User: The target is the bacterial ribosomal silencing factor RsfS: MLEGYELAKKITELMLEKKAFDIKIIDLKGQNSSFDFFVLATGSVDQHIKTIADFVAKALSKLGVKPAGSEGKSNLNWVLLDYSEVIVHIFDPESREFYKLEKLFDDCVIEDIEEPEIA

The starting nanobody, numbered sequentially along its chain, is: QVQLQESGGGLVQAGDSLRLSCTTSGSIFNDLSFGWFRQAPGEEREFGASISRLGIPLYADSVKGRFTISRDNAKNTVYLQMNSLKAEDTAVYYCAASDIPIVYNVEGADYWGQGTQVTVSS

This is the structural model for those sequences.
């Protein structure tokens, strides 16, 4: 049930719960790729990135959604979680700006996920 | 120290196929992501294809549908299968590697091979 765009949106909700920022969904359908969405987010420091990644994985596991794999957990400046049709990318701020992954997808629909203004 | 060795380049006719290989010296192949970049005369080195440690591929628009990147962890080898080659594919092709998940620009690459020439005659 939880798949495609609904999975991508759920992941962004979980990321917001752990205060990830600069969250984007990139729609890759129509790019002839083996996956449908990228979800990009930024965490402030390595421990924050680990917290976001672990929380997303744990919450999705409780919903019966398991990743095919993950990368970057040892360095924690760019973590990738592979949910097959949705690929999650969590950067530190320096890596987000240095690599500029979203520029590779200028022709794609990119949805910006706004942070709620609540304490 | 990681060293990358490309092979499989050559002279072919438009419409032909070639398969490039990139092998690593040393035991850390499984810890790396890889990319294929190319540089035509007088141009900057440009991204072609990448593959993560998990096998997730990514392609530049100019090669989508014609090129396929793959990796064989048992042979410590990354392949670039190039089909339907065009004269504009003529370039020196470079293998690149890094410990980041995806290598899609020059800035992200930590290691480079010496390159292999691919020439496509019309």
């Amino acid at each position: 049930m939880l798949e495609g765009y609904e999975l991508a949106k759920k992941i962004t909700e979980l990321m917001l719960e752990k205060k990830a920022f600069d969250i984007k969904i990139i729609d890759l359908k129509g790019q002839n790729s083996s996956f449908d969405f990228f979800v990009l987010a930024t965490g402030s420091v390595d421990q924050h990135i680990k917290t976001i990644a672990d929380f997303v994985a744990k919450a999705l596991s409780k919903l019966g959604v398991k990743p095919a794999g993950s990368e970057g957990k040892s360095n924690l400046n760019w973590v990738l979680l592979d949910y097959s049709e949705v690929i999650v990318h969590i950067f530190d701020p320096e890596s987000r700006e240095f690599y500029k992954l979203e520029k590779l997808f200028d022709d794609c629909v990119i949805e910006d996920i706004e942070e709620p203004e609540i304490a | 120290q990681v060293q990358l060795q490309e092979s499989g380049g050559g002279l072919v006719q438009a419409g032909d196929s070639l398969r490039l290989s990139c092998t690593t010296s040393g035991s850390i192949f499984n810890d790396l992501s890889f990319g294929w970049f190319r540089q035509a005369p007088g141009e900057e080195r440009e991204f072609g294809a990448s593959i993560s440690r998990l096998g997730i591929p990514l392609y530049a628009d100019s090669v989508k549908g014609r090129f396929t990147i793959s990796r064989d962890n048992a042979k410590n080898t990354v392949y670039l299968q190039m089909n339907s080659l065009k004269a504009e594919d003529t370039a020196v092709y470079y293998c690149a590697a890094s410990d980041i998940p995806i290598v899609y620009n020059v800035e992200g690459a930590d290691y480079w091979g010496q390159g292999t020439q691919v020439t496509v005659s019309s």

Advisor: Every structure and outcome here is a prediction, with no binding measurements behind it.

User: Is the Leu58Ser mutant going to bind the target worse?

Advisor: Yes, it is predicted to bind far worse. The binder's Leu58, in CDR2, rests against the target's Phe35, Leu104 and Phe105. With serine, the complex cannot be modelled reliably. A small polar side chain probably leaves this hydrophobic patch uncovered.

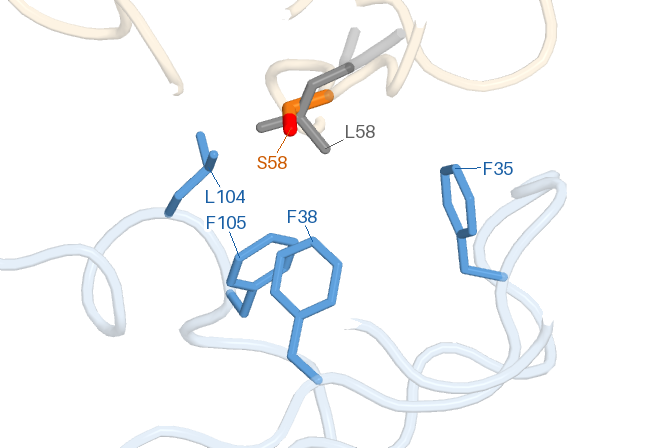
Leu58Ser near the target's Phe35, Leu104 and Phe105, with the old side chain in gray, the new one in orange and target residues in blue. Here and below, any dashes link polar atoms that lie close in one sampled model; the text counts only contacts that most of the models share.

User: How would Ile102Val/Tyr104Ile change the interaction with the target?

Advisor: It likely wouldn't change it. In CDR3, valine keeps Ile102's contact with the target's Trp78 but loses Leu80. The binder's Tyr104 hydrogen bonds to the backbone of the target's Tyr99 and Leu101 and lies against both residues and Leu104, whereas isoleucine reaches only Leu101. The lost contacts have no evident cost, suggesting that those hydrogen bonds are dispensable. The starting design remains the current lead.

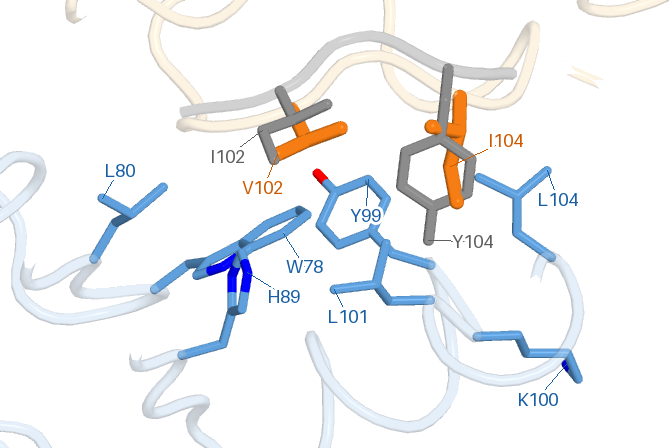
Ile102Val/Tyr104Ile with the target's Trp78, Leu80, Tyr99, Leu101 and Leu104.

User: Is Leu58Trp/Tyr104Trp a stronger or weaker binder than the current lead?

Advisor: Neither, it is predicted to be about on par, so the lead stays. The binder's Trp58 keeps leucine's partners and adds the target's Leu28 and Ser33. Its Trp104 retains the hydrogen bond to the target's Tyr99 backbone and touches Lys100, Leu101, Lys103 and Leu104. Elsewhere, the binder's Pro57, Ile102 and Asn105 pick up contacts. The larger rings seem to fit, but the wider footprint brings no net gain.

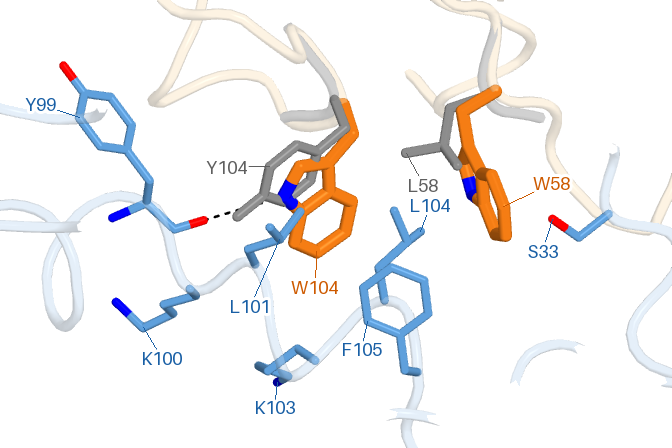
Leu58Trp/Tyr104Trp with the target's Ser33, Tyr99, Leu101, Leu104 and Phe105.

User: Predict the consequence of Arg53Tyr for target engagement.

Advisor: Probably weaker engagement. The binder's Arg53, in CDR2, lies along the target's Glu71 and forms a salt bridge with it. The tyrosine mutant has no dependable docking arrangement, so its contacts are unknown. A bulky, rigid ring may be hard to accommodate beside this strand.

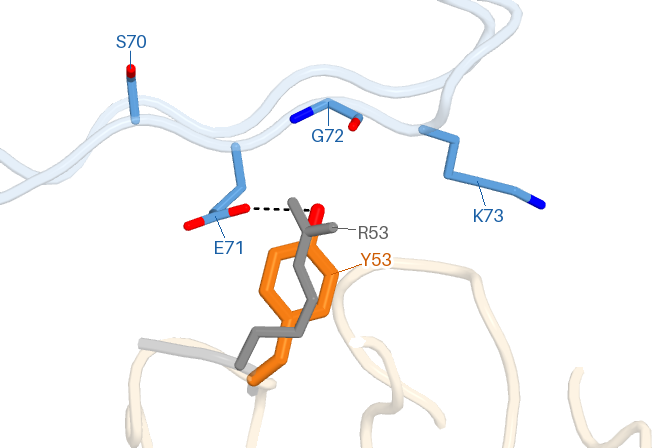
Arg53Tyr beside the target's Ser70, Glu71, Gly72 and Lys73.

User: Is the Arg53Gln mutant going to bind the target worse?

Advisor: No, it is predicted to bind better and becomes the current lead. Glutamine gives up the salt bridge but still lies against the target's Glu71. The contacts alone do not explain the gain. Perhaps a slim, neutral side chain keeps the useful packing at a lower cost in shed water than arginine.

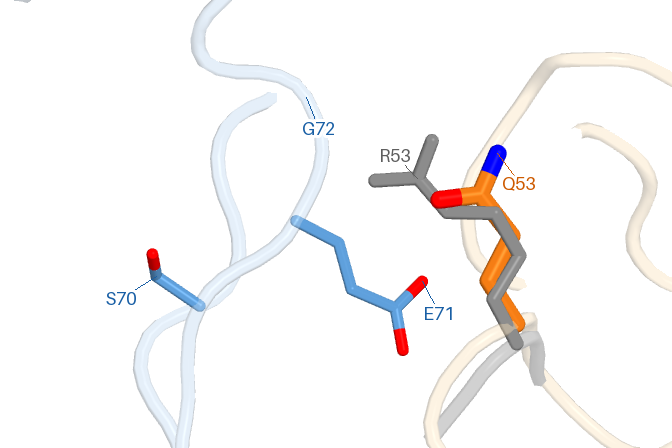
Arg53Gln beside the target's Ser70, Glu71 and Gly72.

User: How would Ser33Asn change the interaction with the target?

Advisor: It would be expected to weaken it. The binder's Ser33, in CDR1, has no consistent contact with the target, and asparagine only grazes the target's Glu71. That says little about the cause, though the larger side chain might crowd the neighboring binder loops.

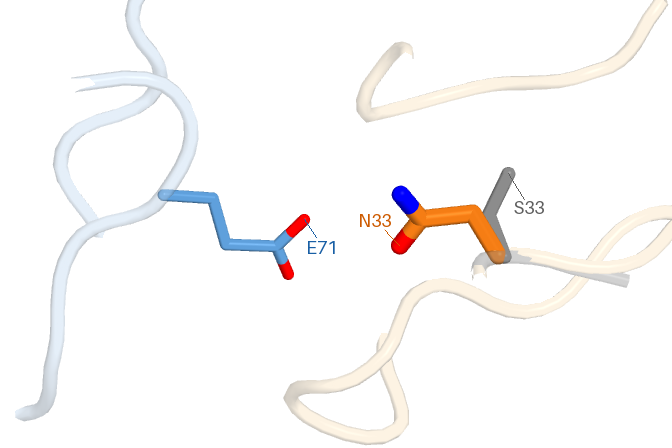
Ser33Asn and the target's Glu71.

User: Is Leu54Tyr a stronger or weaker binder than the current lead?

Advisor: Much weaker, by prediction. The binder's Leu54 sits over the target's Gly69, Ser70 and Glu71, with a backbone hydrogen bond to Glu71. Tyrosine leaves the nanobody without a convincing placement. Its ring is probably too large for such a close approach to the strand.

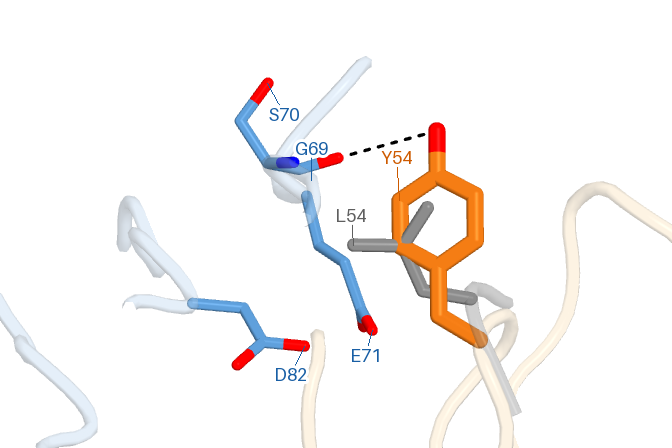
Leu54Tyr with the target's Gly69, Ser70, Glu71 and Asp82.

User: Predict the consequence of Tyr104Phe for target engagement.

Advisor: Probably stronger engagement, making this mutant the current lead. In the previous lead, the binder's Tyr104 hydrogen bonds to the target backbone from Tyr99 to Leu101. Phenylalanine loses these bonds, keeps the side-chain contacts with the target's Tyr99, Leu101 and Leu104, and also touches Trp78 and Lys100. The ring may settle better into this largely hydrophobic site without a hydroxyl to satisfy.

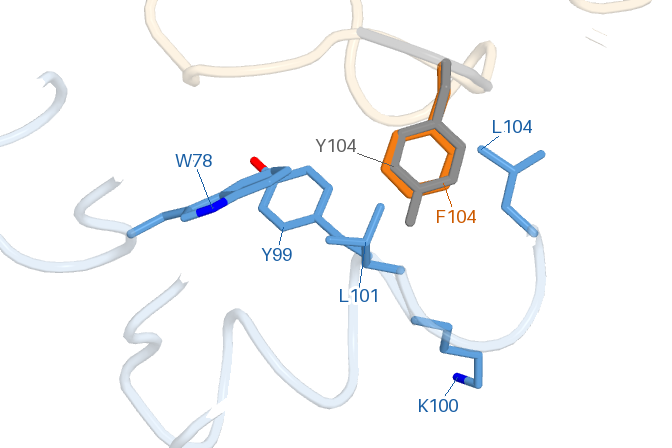
Tyr104Phe among the target's Trp78, Tyr99, Lys100, Leu101 and Leu104.

User: Is the Ile100Asp mutant going to bind the target worse?

Advisor: Yes, far worse in the predictions. The binder's Ile100, in CDR3, leans on the target's Trp78 and Tyr99. Aspartate still touches Trp78, and gains a salt bridge with the target's Lys73 and a hydrogen bond to Tyr99. These apparently cannot repay the cost of holding a charge against an aromatic surface.

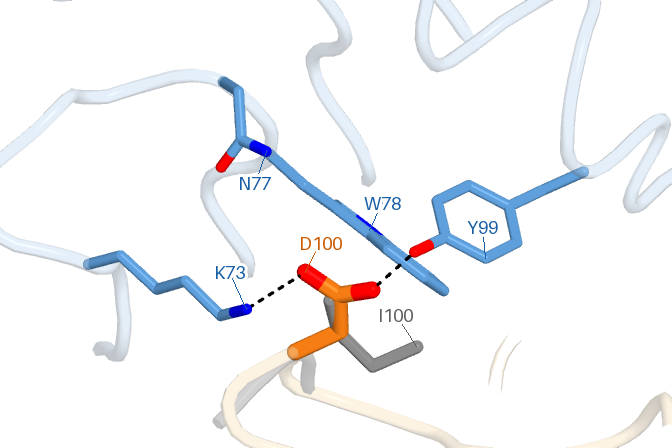
Ile100Asp with the target's Lys73, Trp78 and Tyr99.

User: How would Ile56Val change the interaction with the target?

Advisor: It is predicted to weaken it. The binder's Ile56, in CDR2, meets the target's Phe35, Leu80 and Asp82. Valine keeps Phe35 and picks up Ile87, but loses Leu80 and Asp82. Being a methylene shorter, it probably fills this space less well.

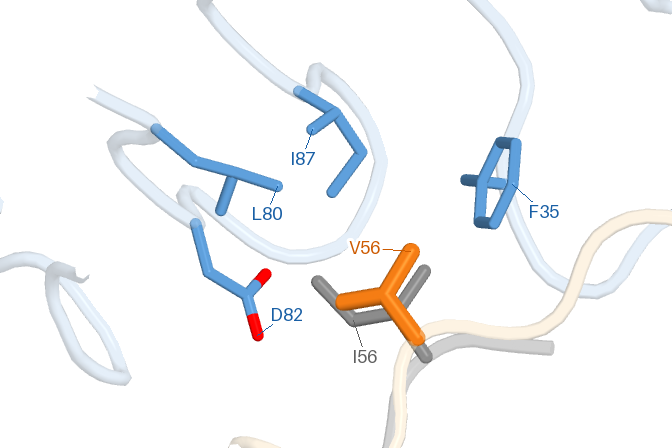
Ile56Val with the target's Phe35, Leu80, Asp82 and Ile87.

User: Is Asn105Leu/Val106Pro a stronger or weaker binder than the current lead?

Advisor: Stronger, as modelled, and both mutations join the current lead. In CDR3, Asn105 only brushes the target's Tyr99, whereas leucine rests against it. Neither valine nor proline at binder position 106 makes a lasting target contact, but the binder's Ile102 now reaches the target's Leu101. Leucine may add hydrophobic cover and proline may stiffen the loop, though their contributions cannot be separated.

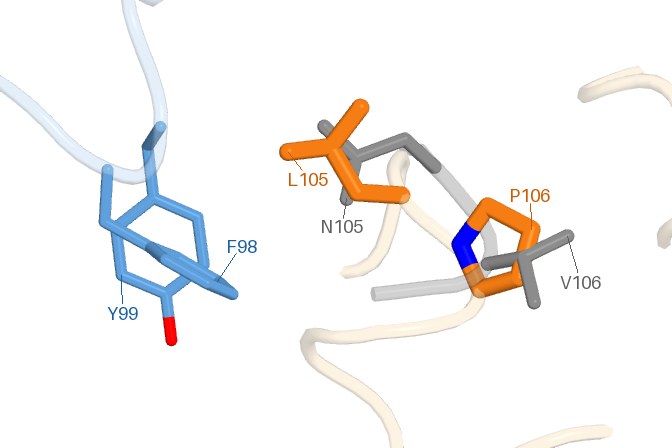
Asn105Leu/Val106Pro near the target's Phe98 and Tyr99.

User: Predict the consequence of Leu58Asp/Ile102Pro for target engagement.

Advisor: Probably much weaker engagement. In the current lead, Leu58 covers the target's Phe35, Leu104 and Phe105, while Ile102 contacts its Phe38, Trp78 and Leu101. The mutant yields no trustworthy complex. Aspartate brings charge to the patch where serine also fares badly, and proline may distort CDR3, so either or both could be responsible.

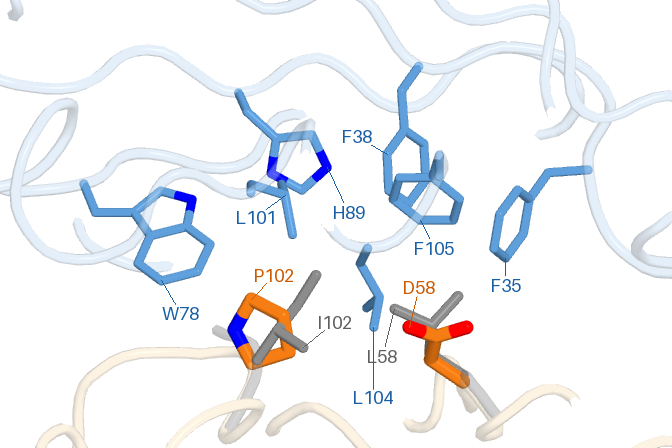
Leu58Asp/Ile102Pro laid onto the earlier design's pose, with the target's Phe35, Phe38, Trp78, Leu101, Leu104 and Phe105.

User: Is the Ile100Thr mutant going to bind the target worse?

Advisor: No, it is expected to bind about equally, and the lead is unchanged. Threonine preserves isoleucine's contacts with the target's Trp78 and Tyr99, and the binder's Leu105 additionally reaches the target's Phe98. Threonine is branched like isoleucine and uncharged, which may be why it is tolerated where aspartate is not.

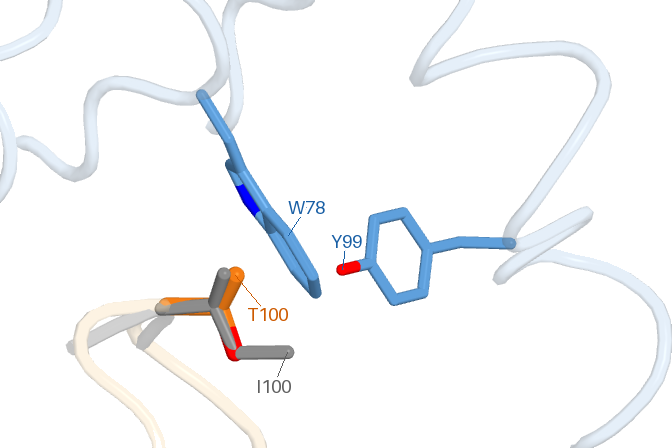
Ile100Thr with the target's Trp78 and Tyr99.

User: How would Gln53Arg change the interaction with the target?

Advisor: The prediction is that it would weaken it. In the current lead, Gln53 lies against the target's Glu71 and makes a backbone hydrogen bond with it. Arginine restores the salt bridge, but that hydrogen bond disappears, as does the contact between the binder's Ile102 and the target's Leu101. This agrees with the earlier preference for glutamine, and suggests that the ion pair comes at the expense of overall fit.

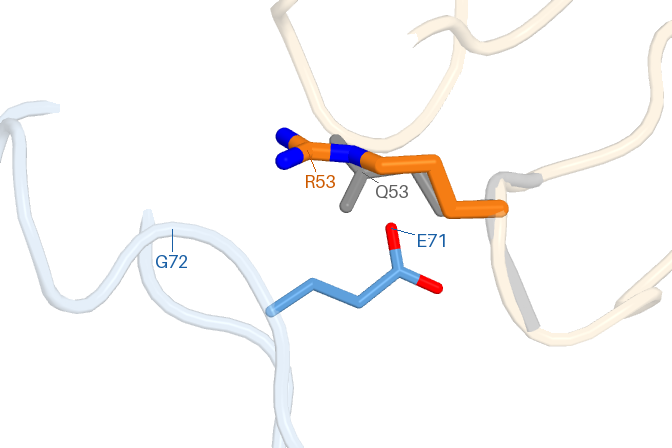
Gln53Arg beside the target's Glu71 and Gly72.

User: Is Ile102Met a stronger or weaker binder than the current lead?

Advisor: Neither, the two are predicted to be comparable, and the lead keeps isoleucine. Methionine holds on to the target's Trp78 but trades Phe38 and Leu101 for His89. The binder's Ile56 also gains the target's Ile87, and its Leu105 gains Phe98. This site seems to accept different nonpolar shapes that stay against Trp78.

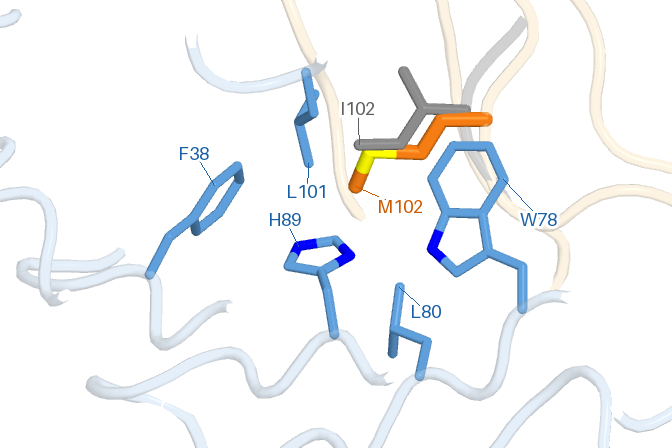
Ile102Met with the target's Phe38, Trp78, His89 and Leu101.

User: Predict the consequence of Gly108Thr for target engagement.

Advisor: Probably weaker engagement. The binder's Gly108, in CDR3, just skims the target's Phe98 and Tyr99, and threonine makes fuller contact with both. The binder's Ile56 and Pro101 gain contacts too, but Gln53 loses its backbone hydrogen bond to the target's Glu71, and Ile102 shifts from the target's Leu101 to Leu80. The added side chain may nudge the nanobody out of its preferred seating.

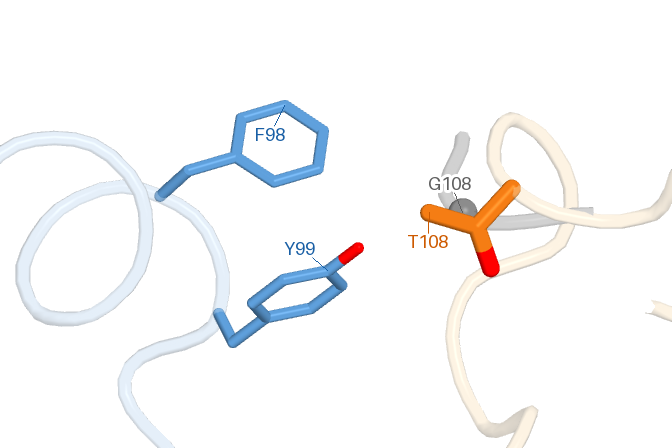
Gly108Thr beside the target's Phe98 and Tyr99.

User: Which design comes out best, and what does this target want from a binder?

Advisor: The best carries Arg53Gln/Tyr104Phe/Asn105Leu/Val106Pro. It has a confidently modelled interface and is predicted to bind far better than the starting nanobody.

Its sequence is: QVQLQESGGGLVQAGDSLRLSCTTSGSIFNDLSFGWFRQAPGEEREFGASISQLGIPLYADSVKGRFTISRDNAKNTVYLQMNSLKAEDTAVYYCAASDIPIVFLPEGADYWGQGTQVTVSS

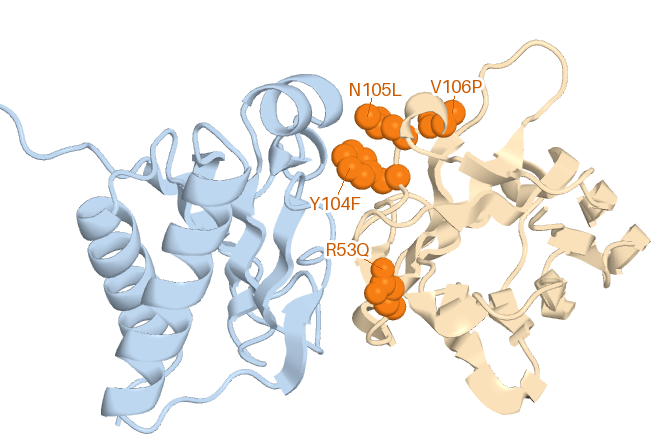
The whole final complex, with the target in pale blue, the binder in pale orange and the side chains that differ from the start as orange spheres.

The predictions favor well-fitted hydrophobic contacts from CDR2 and CDR3. In CDR2, they favor a sizeable nonpolar residue such as Leu58 over the target's Phe35, Leu104 and Phe105, with isoleucine rather than valine at binder position 56. Along the target's Gly69 to Glu71 strand, the binder's Ser52, Gln53 and Leu54 supply hydrogen bonds, and neutral glutamine is preferred to arginine.

In CDR3, the predictions favor uncharged side chains around the target's Trp78, with isoleucine or threonine at binder position 100 and isoleucine or methionine at 102. The binder's Phe104 suits the site formed by the target's Tyr99, Leu101 and Leu104, and the binder's Leu105 and Pro106 are favored as a pair.

They disfavor serine at binder position 58, aspartate at 100, tyrosine at 53 or 54, and the tested enlargements of the binder's Ser33 and Gly108. On this surface, an extra salt bridge or a wider footprint does not by itself improve predicted binding.